# Reading a minibinder interface on an antibiotic biosynthesis monooxygenase

The surface this binder covers is a helical stretch of the target and the edge of the neighbouring strands, with a largely nonpolar patch at one end and glutamines, a tyrosine and an arginine at the other. The target is an antibiotic biosynthesis monooxygenase from Iodobacter ciconiae, and the binder has 90 residues. Every structure and outcome here is computed, with nothing measured at the bench.

Target sequence: MVGPVSPPPSNSNKHRPHTMSMYIFATLESLPHTVEEVRAVLRNMAVSSRQEPGCLHYQLLQSAEQPTLLHVFEEYKDAESISAHQASPHYQNYRQIISDKLARQPSVTIMTSLLTDRSGH

Starting binder: MKMFKNPFDLIIYILSSNLAEYEKDFVLEFFQNTLVIYKILAKGLSKEELIERYKRSYKKVSKKFESPELKKYVEIVYEYVLELIKEGKI

The predicted pose of the binder on its target:
């Protein structure tokens, strides 16, 4: 493993030549009357998830044409970070709270990058 | 010895549990995501590396479950997938 390093160059000790990010695209569909509740729960999830050491990005999105469709785009530094996210107290609480507010089970797709050029060039 | 011959038997076992419905959904999601993740990782790791990485990851994750009943079923999923890896089926 290449060790992380620091500031002017990339990532000597704080970082690595990092190409192993894993991504999640999740879709939730609220019931017609729960959209605001689902948005609130997802905002709380975003706050907590962004504090996880392994969460590099967490974005909450709403379909412009169908307001009951909500999407989450997530980036984790490694597979273990996804497992840690799923096991977190905030994820477990989210699953409990959201369980009766959705039209169907969330769709979750785990992805890897096809493009590895993350450097400044 | 394997408790389950195939994934459908495991899924039925989870669905037949006394877990809350959202907990059943969680365990099934954990199972699916674990399969996807380790299938991806298998493309770049030896079987031995995959086993070691999976055991290490689970050891950290298992500490985060407070519900004994939920933890029981999460561990059953862990053992099933570990056996798949050992058998070269992932």
């Amino acid at each position: 493993m290449v060790g992380p390093v620091s500031p002017p160059p990339s990532n000597s000790n704080k970082h690595r030549p990092h190409t192993m990010s894993m991504y999640i695209f999740a879709t939730l569909e609220s019931l017609p009357h729960t959209v605001e509740e689902v948005r609130a729960v997802l905002r709380n999830m975003a706050v907590s998830s962004r504090q996880e050491p392994g969460c590099l990005h967490y974005q909450l999105l709403q379909s412009a044409e169908q307001p009951t469709l909500l999407h989450v785009f997530e980036e984790y530094k490694d597979a273990e970070s996804i497992s840690a996210h799923q096991a977190s107290p905030h994820y477990q609480n989210y699953r409990q709270i959201i369980s009766d507010k959705l039209a169907r089970q969330p769709s979750v797709t785990i992805m890897t990058s096809l493009l590895t050029d993350r450097s400044g060039h | 010895m394997k408790m389950f011959k195939n994934p459908f038997d495991l899924i039925i076992y989870i669905l037949s549990s006394n877990l809350a419905e959202y907990e059943k959904d969680f365990v099934l999601e954990f199972f699916q995501n674990t399969l996807v993740i380790y299938k991806i990782l298998a493309k770049g790791l030896s079987k031995e590396e995959l086993i070691e990485r999976y055991k290490r990851s689970y050891k950290k994750v298992s500490k985060k479950f407070e519900s004994p009943e939920l933890k029981k079923y999460v561990e059953i999923v862990y053992e099933y997938v570990l056996e798949l890896i050992k058998e070269g089926k992932i």

The binder's helix 2 makes most of the contacts, running from target Q105 and R95 to target I110, A79 and M22. Its helix 3 and the following loop lie along target E80, A87 and Q92. Each mutant is built on, and compared with, the best design so far, which I call the baseline. Swaps always refer to binder residues.

## Helix 3 and the far end of helix 2

I40Y with S57Y ranks far worse than the starting design. Binder I40 rests on target M22 and T112, while binder S57 only grazes target E80 and S83. The mutant has no reliable docked model, so its contacts are unknown. Either tyrosine could be too bulky for its site, and both are dropped.

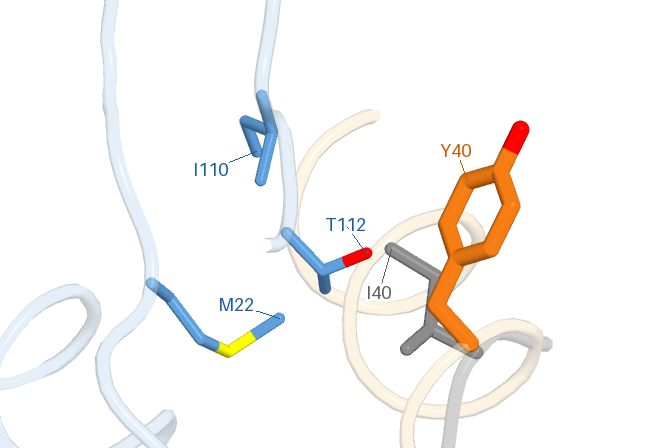
I40Y near target M22, I110 and T112, with the mutant laid onto the earlier pose (old side chain gray, new one orange, target residues blue). Each close-up shows one of several predicted models, with close polar atoms joined by dashes; the text counts only contacts that most of the models share.

Combining R53L, S57Y and K64Q reduces predicted binding, and the baseline stays. Binder R53 forms a salt bridge with target E80, and binder K64 lies against target A87 with a backbone hydrogen bond to Q92. Leucine cannot keep that salt bridge, which is one possible cost, but the mutant's placement is uncertain and the swaps cannot be separated.

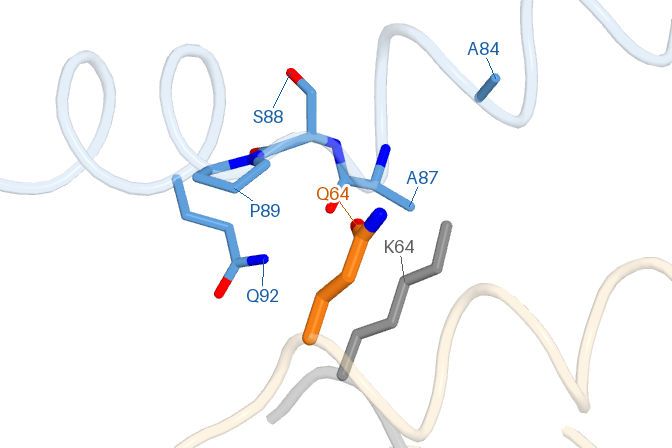
K64Q beside target A84, A87, S88, P89 and Q92.

The pair S57D and K64E is strongly disfavored by the calculation and is set aside. Again no trustworthy complex emerges. An aspartate at 57 would put negative charge near target E80, so repulsion is plausible, though the charge reversal at 64 may matter too. All the mutants so far replace S57, but never alone.

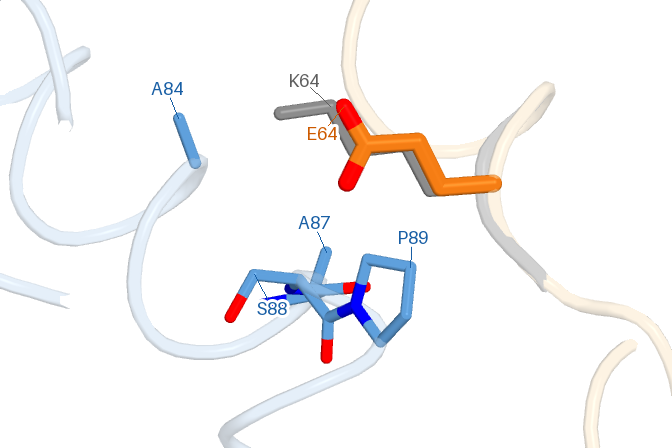
K64E near target A84, A87, S88 and P89, with the mutant laid onto the earlier pose.

## Along the face of helix 2

N33V is predicted to boost binding greatly and becomes the baseline. The asparagine sits against target I110, and the valine keeps that contact while also meeting Q86. The likely explanation is that burying a polar amide against isoleucine costs hydrogen bonds to water, whereas a small hydrocarbon side chain has none to lose. Binder I37 and L41 also pick up target M22, although binder Y22 loses target S99 and binder K64 loses its backbone bond to Q92.

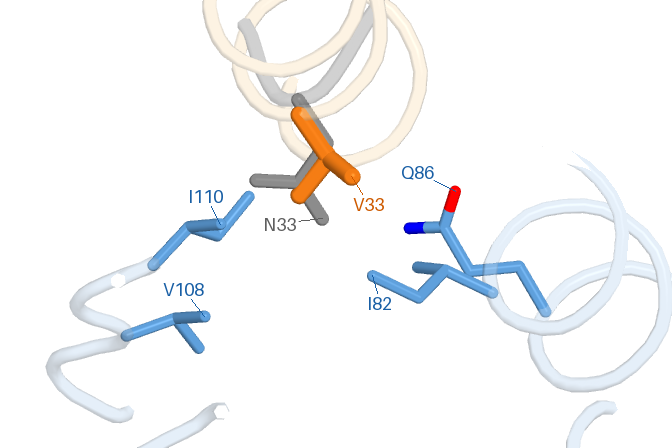
N33V among target I82, Q86, V108 and I110.

With I37L and R56K added, predicted binding is improved, and both are carried forward. Binder I37 touches target M22, A79 and I110, while the leucine trades M22 for I82. Neither arginine nor lysine at 56 holds a steady contact with the target. Elsewhere, the backbone bond from binder K64 to target Q92 returns, and binder Y22 slips off target R95. A better fit at 37 is a reasonable guess, but the gain belongs to the pair.

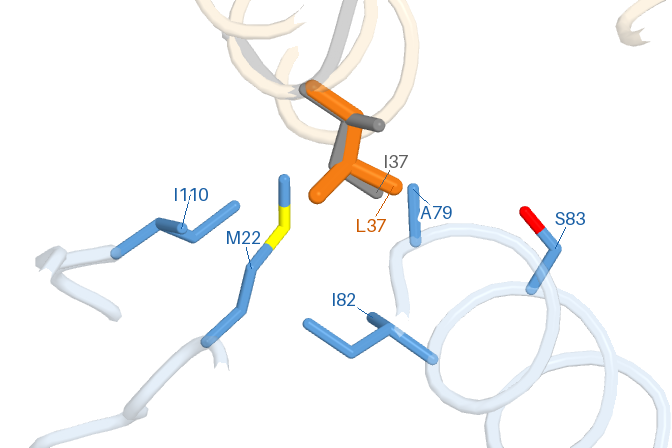
I37L among target M22, A79, I82, S83 and I110.

F26Y leaves predicted binding essentially unchanged and is not kept. Both rings lie against target Q86 and Y91, and the new hydroxyl allows a hydrogen bond to the Q86 backbone. Such a bond may do little more than replace those that both partners make with water.

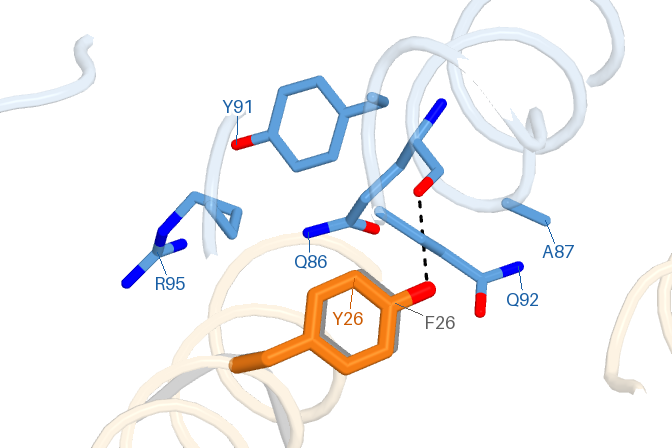
F26Y beside target Q86, A87, Y91, Q92 and R95.

F30I ranks better and joins the baseline. Either side chain only brushes target Q86, so direct contact does not explain the result. The changes appear in the neighbours: binder F26 leaves target Q86 and gains Q92, and binder Y22 recovers target R95 and S99. Removing a large ring may let this end of the helix settle more comfortably.

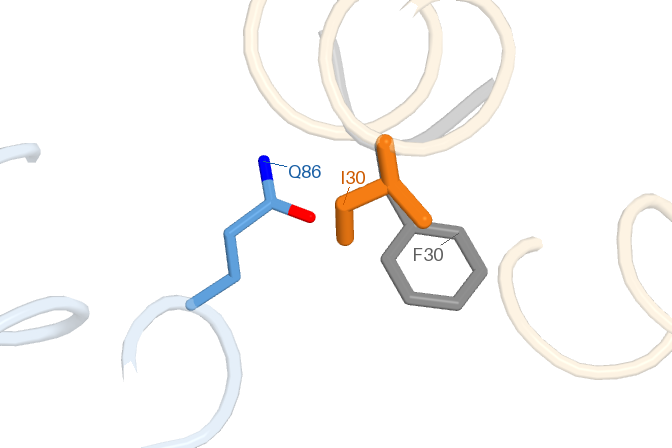
F30I next to target Q86.

Together, D25G, V33M and F65I are expected to reduce affinity sharply, so none is retained. In the baseline, binder D25 leans on target Q105, binder V33 on Q86 and I110, and binder F65 on A87 and Q92. The mutant cannot be placed with confidence. Glycine tends to destabilize a helix, methionine may be too long for the valine's site, and isoleucine gives up a flat ring, so any of them could contribute.

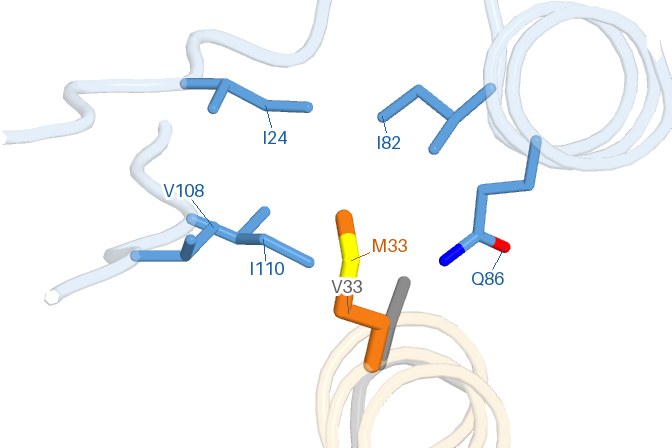
V33M among target I24, I82, Q86, V108 and I110.

## The loop after helix 3 and the patch around target M22

For F65Y, the calculation shows no real preference, and phenylalanine stays. Tyrosine covers the same target residues, A87 and Q92. The ring presumably does the work, with the hydroxyl simply tolerated.

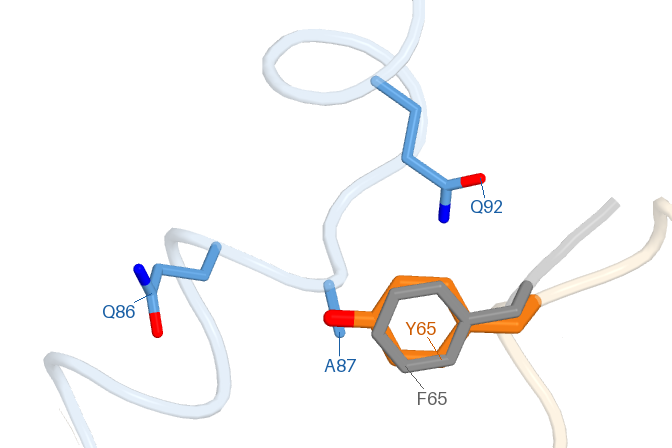
F65Y beside target Q86, A87 and Q92.

L37F is predicted to diminish binding, so the baseline keeps its leucine. The ring retains target A79, I82 and I110 and extends to M22 and I24. Further contacts appear too: a salt bridge from binder D25 to target R95, binder E29 against target V108, and binder I30 against target Q86. A broader set of contacts need not mean a better fit, and a rigid ring may crowd a site that suits an aliphatic side chain.

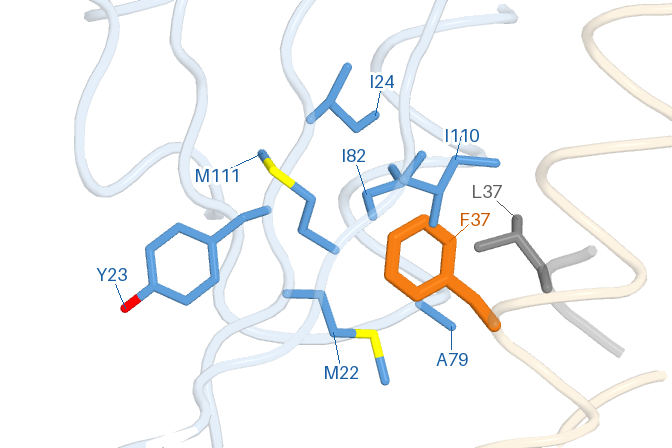
L37F among target M22, Y23, I24, A79, I82, I110 and M111.

I40L ranks about level with the baseline and is not adopted. Leucine sits on target M22 and T112 just as isoleucine does. At this size, the branching of the side chain seems to matter little.

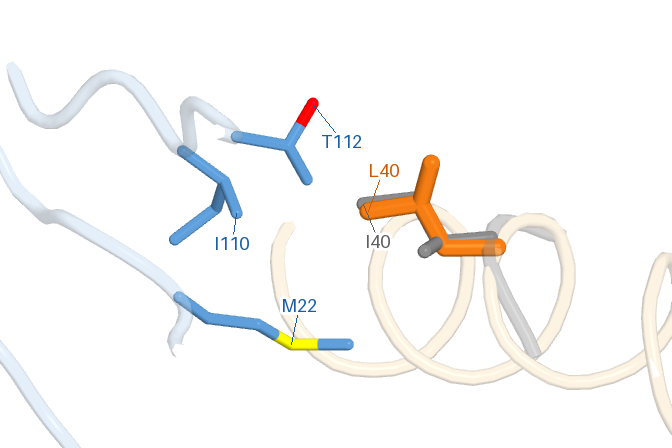
I40L beside target M22, I110 and T112.

Predicted binding is also unchanged with E66D, which is left out. Both acids make only glancing contact with target Q92. Shortening a peripheral loop residue while keeping its charge probably changes little that the target encounters.

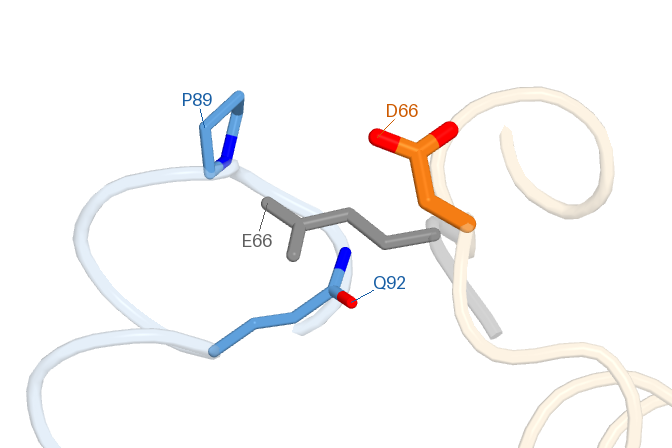
E66D near target P89 and Q92.

## The flanks of the interface, from target E80 to R95

R53I ranks worse and is discarded. The arginine's salt bridge to target E80 disappears, and isoleucine finds no lasting contact in its place. This single swap suggests that the long, positive side chain is useful opposite the acid, consistent with the earlier mutant containing R53L.

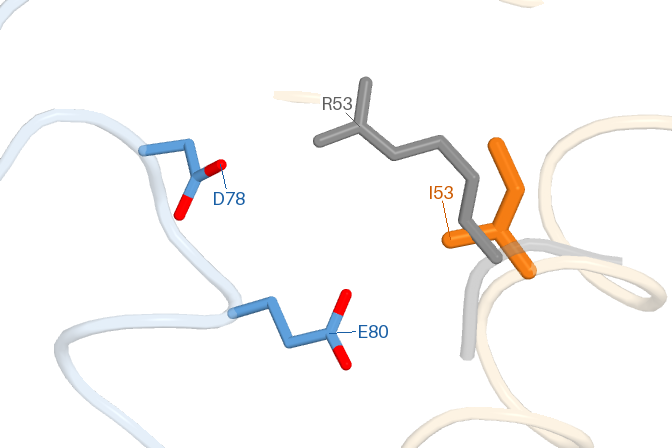
R53I near target D78 and E80.

The combination of F26L, L37Y and F65R is predicted to bind far more weakly, and the baseline stands. It removes the binder ring lying on target Y91, Q92 and R95, along with the one on A87 and Q92. It also brings a large, hydroxyl-bearing ring to the nonpolar site formed by target A79, I82 and I110. That would fit the L37F result, but with no dependable model and no swap isolated, the cause remains open.

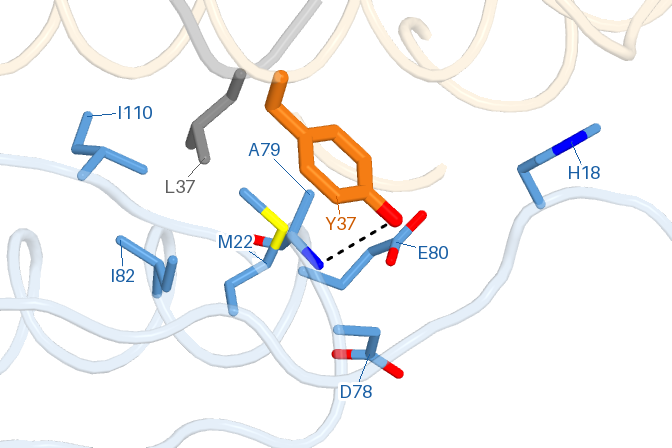
L37Y among target H18, M22, D78, A79, E80, I82 and I110.

V36Y makes no appreciable difference to predicted binding, so valine remains. Either residue contacts target I110, and the mutant also brings binder E29 against target V108. Position 36 apparently has room for a ring, perhaps because the extra bulk can point toward solvent.

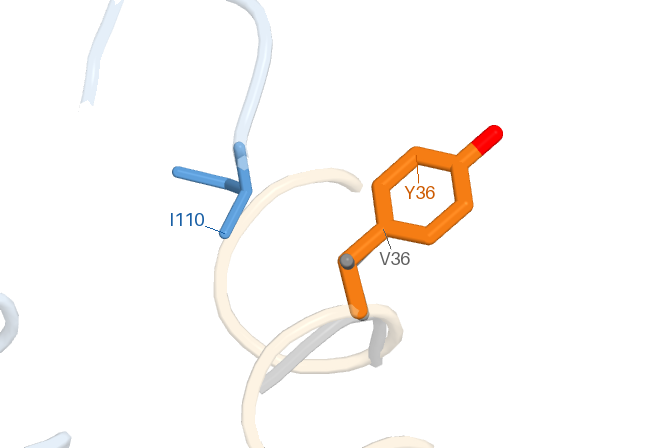
V36Y next to target I110.

F26Y, S62L and K64N together are expected to enhance affinity, and this mutant becomes the baseline. Binder Y26 keeps the packing on target Y91, Q92 and R95 and adds a hydrogen bond to the Q86 backbone. Binder N64 exchanges the lysine's packing on target A87 for a hydrogen bond to that residue's backbone, while preserving the backbone bond to Q92. Position 62 has no steady target contact before or after.

Nearby, binder E29 gains a backbone hydrogen bond with target Q86 and contact with V108, and binder I30 settles against Q86. The richer polar network could explain the gain. However, F26Y alone was neutral on an earlier baseline, and the other swaps are not tested singly, so none can take the credit.

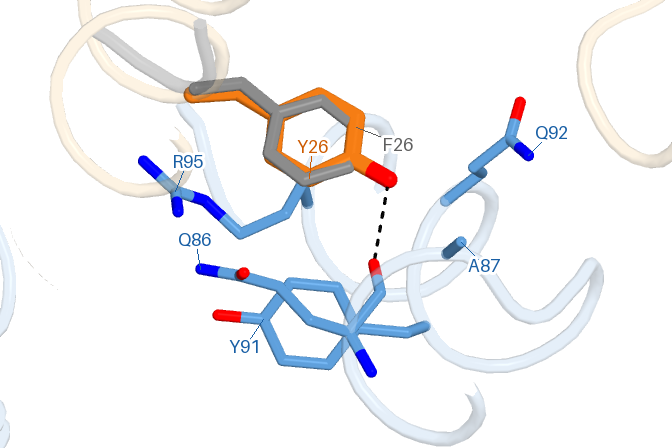
F26Y beside target Q86, A87, Y91, Q92 and R95.

## The complete interface

That last mutant is the best overall. It carries F26Y, F30I, N33V, I37L, R56K, S62L and K64N, ranks far better than the start, and has a confidently predicted interface.

Final binder: MKMFKNPFDLIIYILSSNLAEYEKDYVLEIFQVTLVLYKILAKGLSKEELIERYKKSYKKVLKNFESPELKKYVEIVYEYVLELIKEGKI

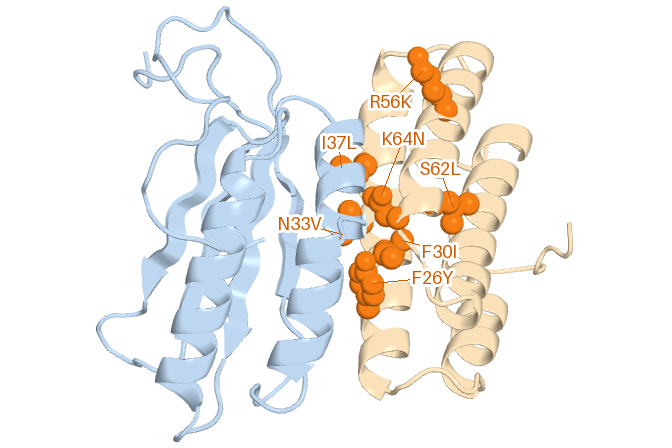
The whole final complex, with the target pale blue, the binder pale orange and the side chains that differ from the start as orange spheres.

## What this target wants from a binder

The predictions favor modestly sized aliphatic side chains over target I110, I82, A79 and M22. The clearest case is valine at binder position 33, supported by leucine at 37 and isoleucine or leucine at 40. Isoleucine is also preferred to phenylalanine at 30, while 36 accepts either valine or tyrosine.

Around this core, the favored designs keep phenylalanine or tyrosine at binder positions 26 and 65, against the target's A87 to R95 stretch, and arginine at 53 opposite target E80. The best model also has binder Y22 on target R95, Q96 and S99, binder E29 linking to target Q86, Y91 and R95, and binder N64 bonding to the target A87 backbone, though these are not tested individually.

The calculations argue against asparagine at 33, an aromatic ring at 37 and a hydrophobic replacement for R53. Tyrosine at 40, tyrosine or aspartate at 57, and the loss of the rings at 26 or 65 also deserve caution, although they appear only in combinations predicted to reduce binding.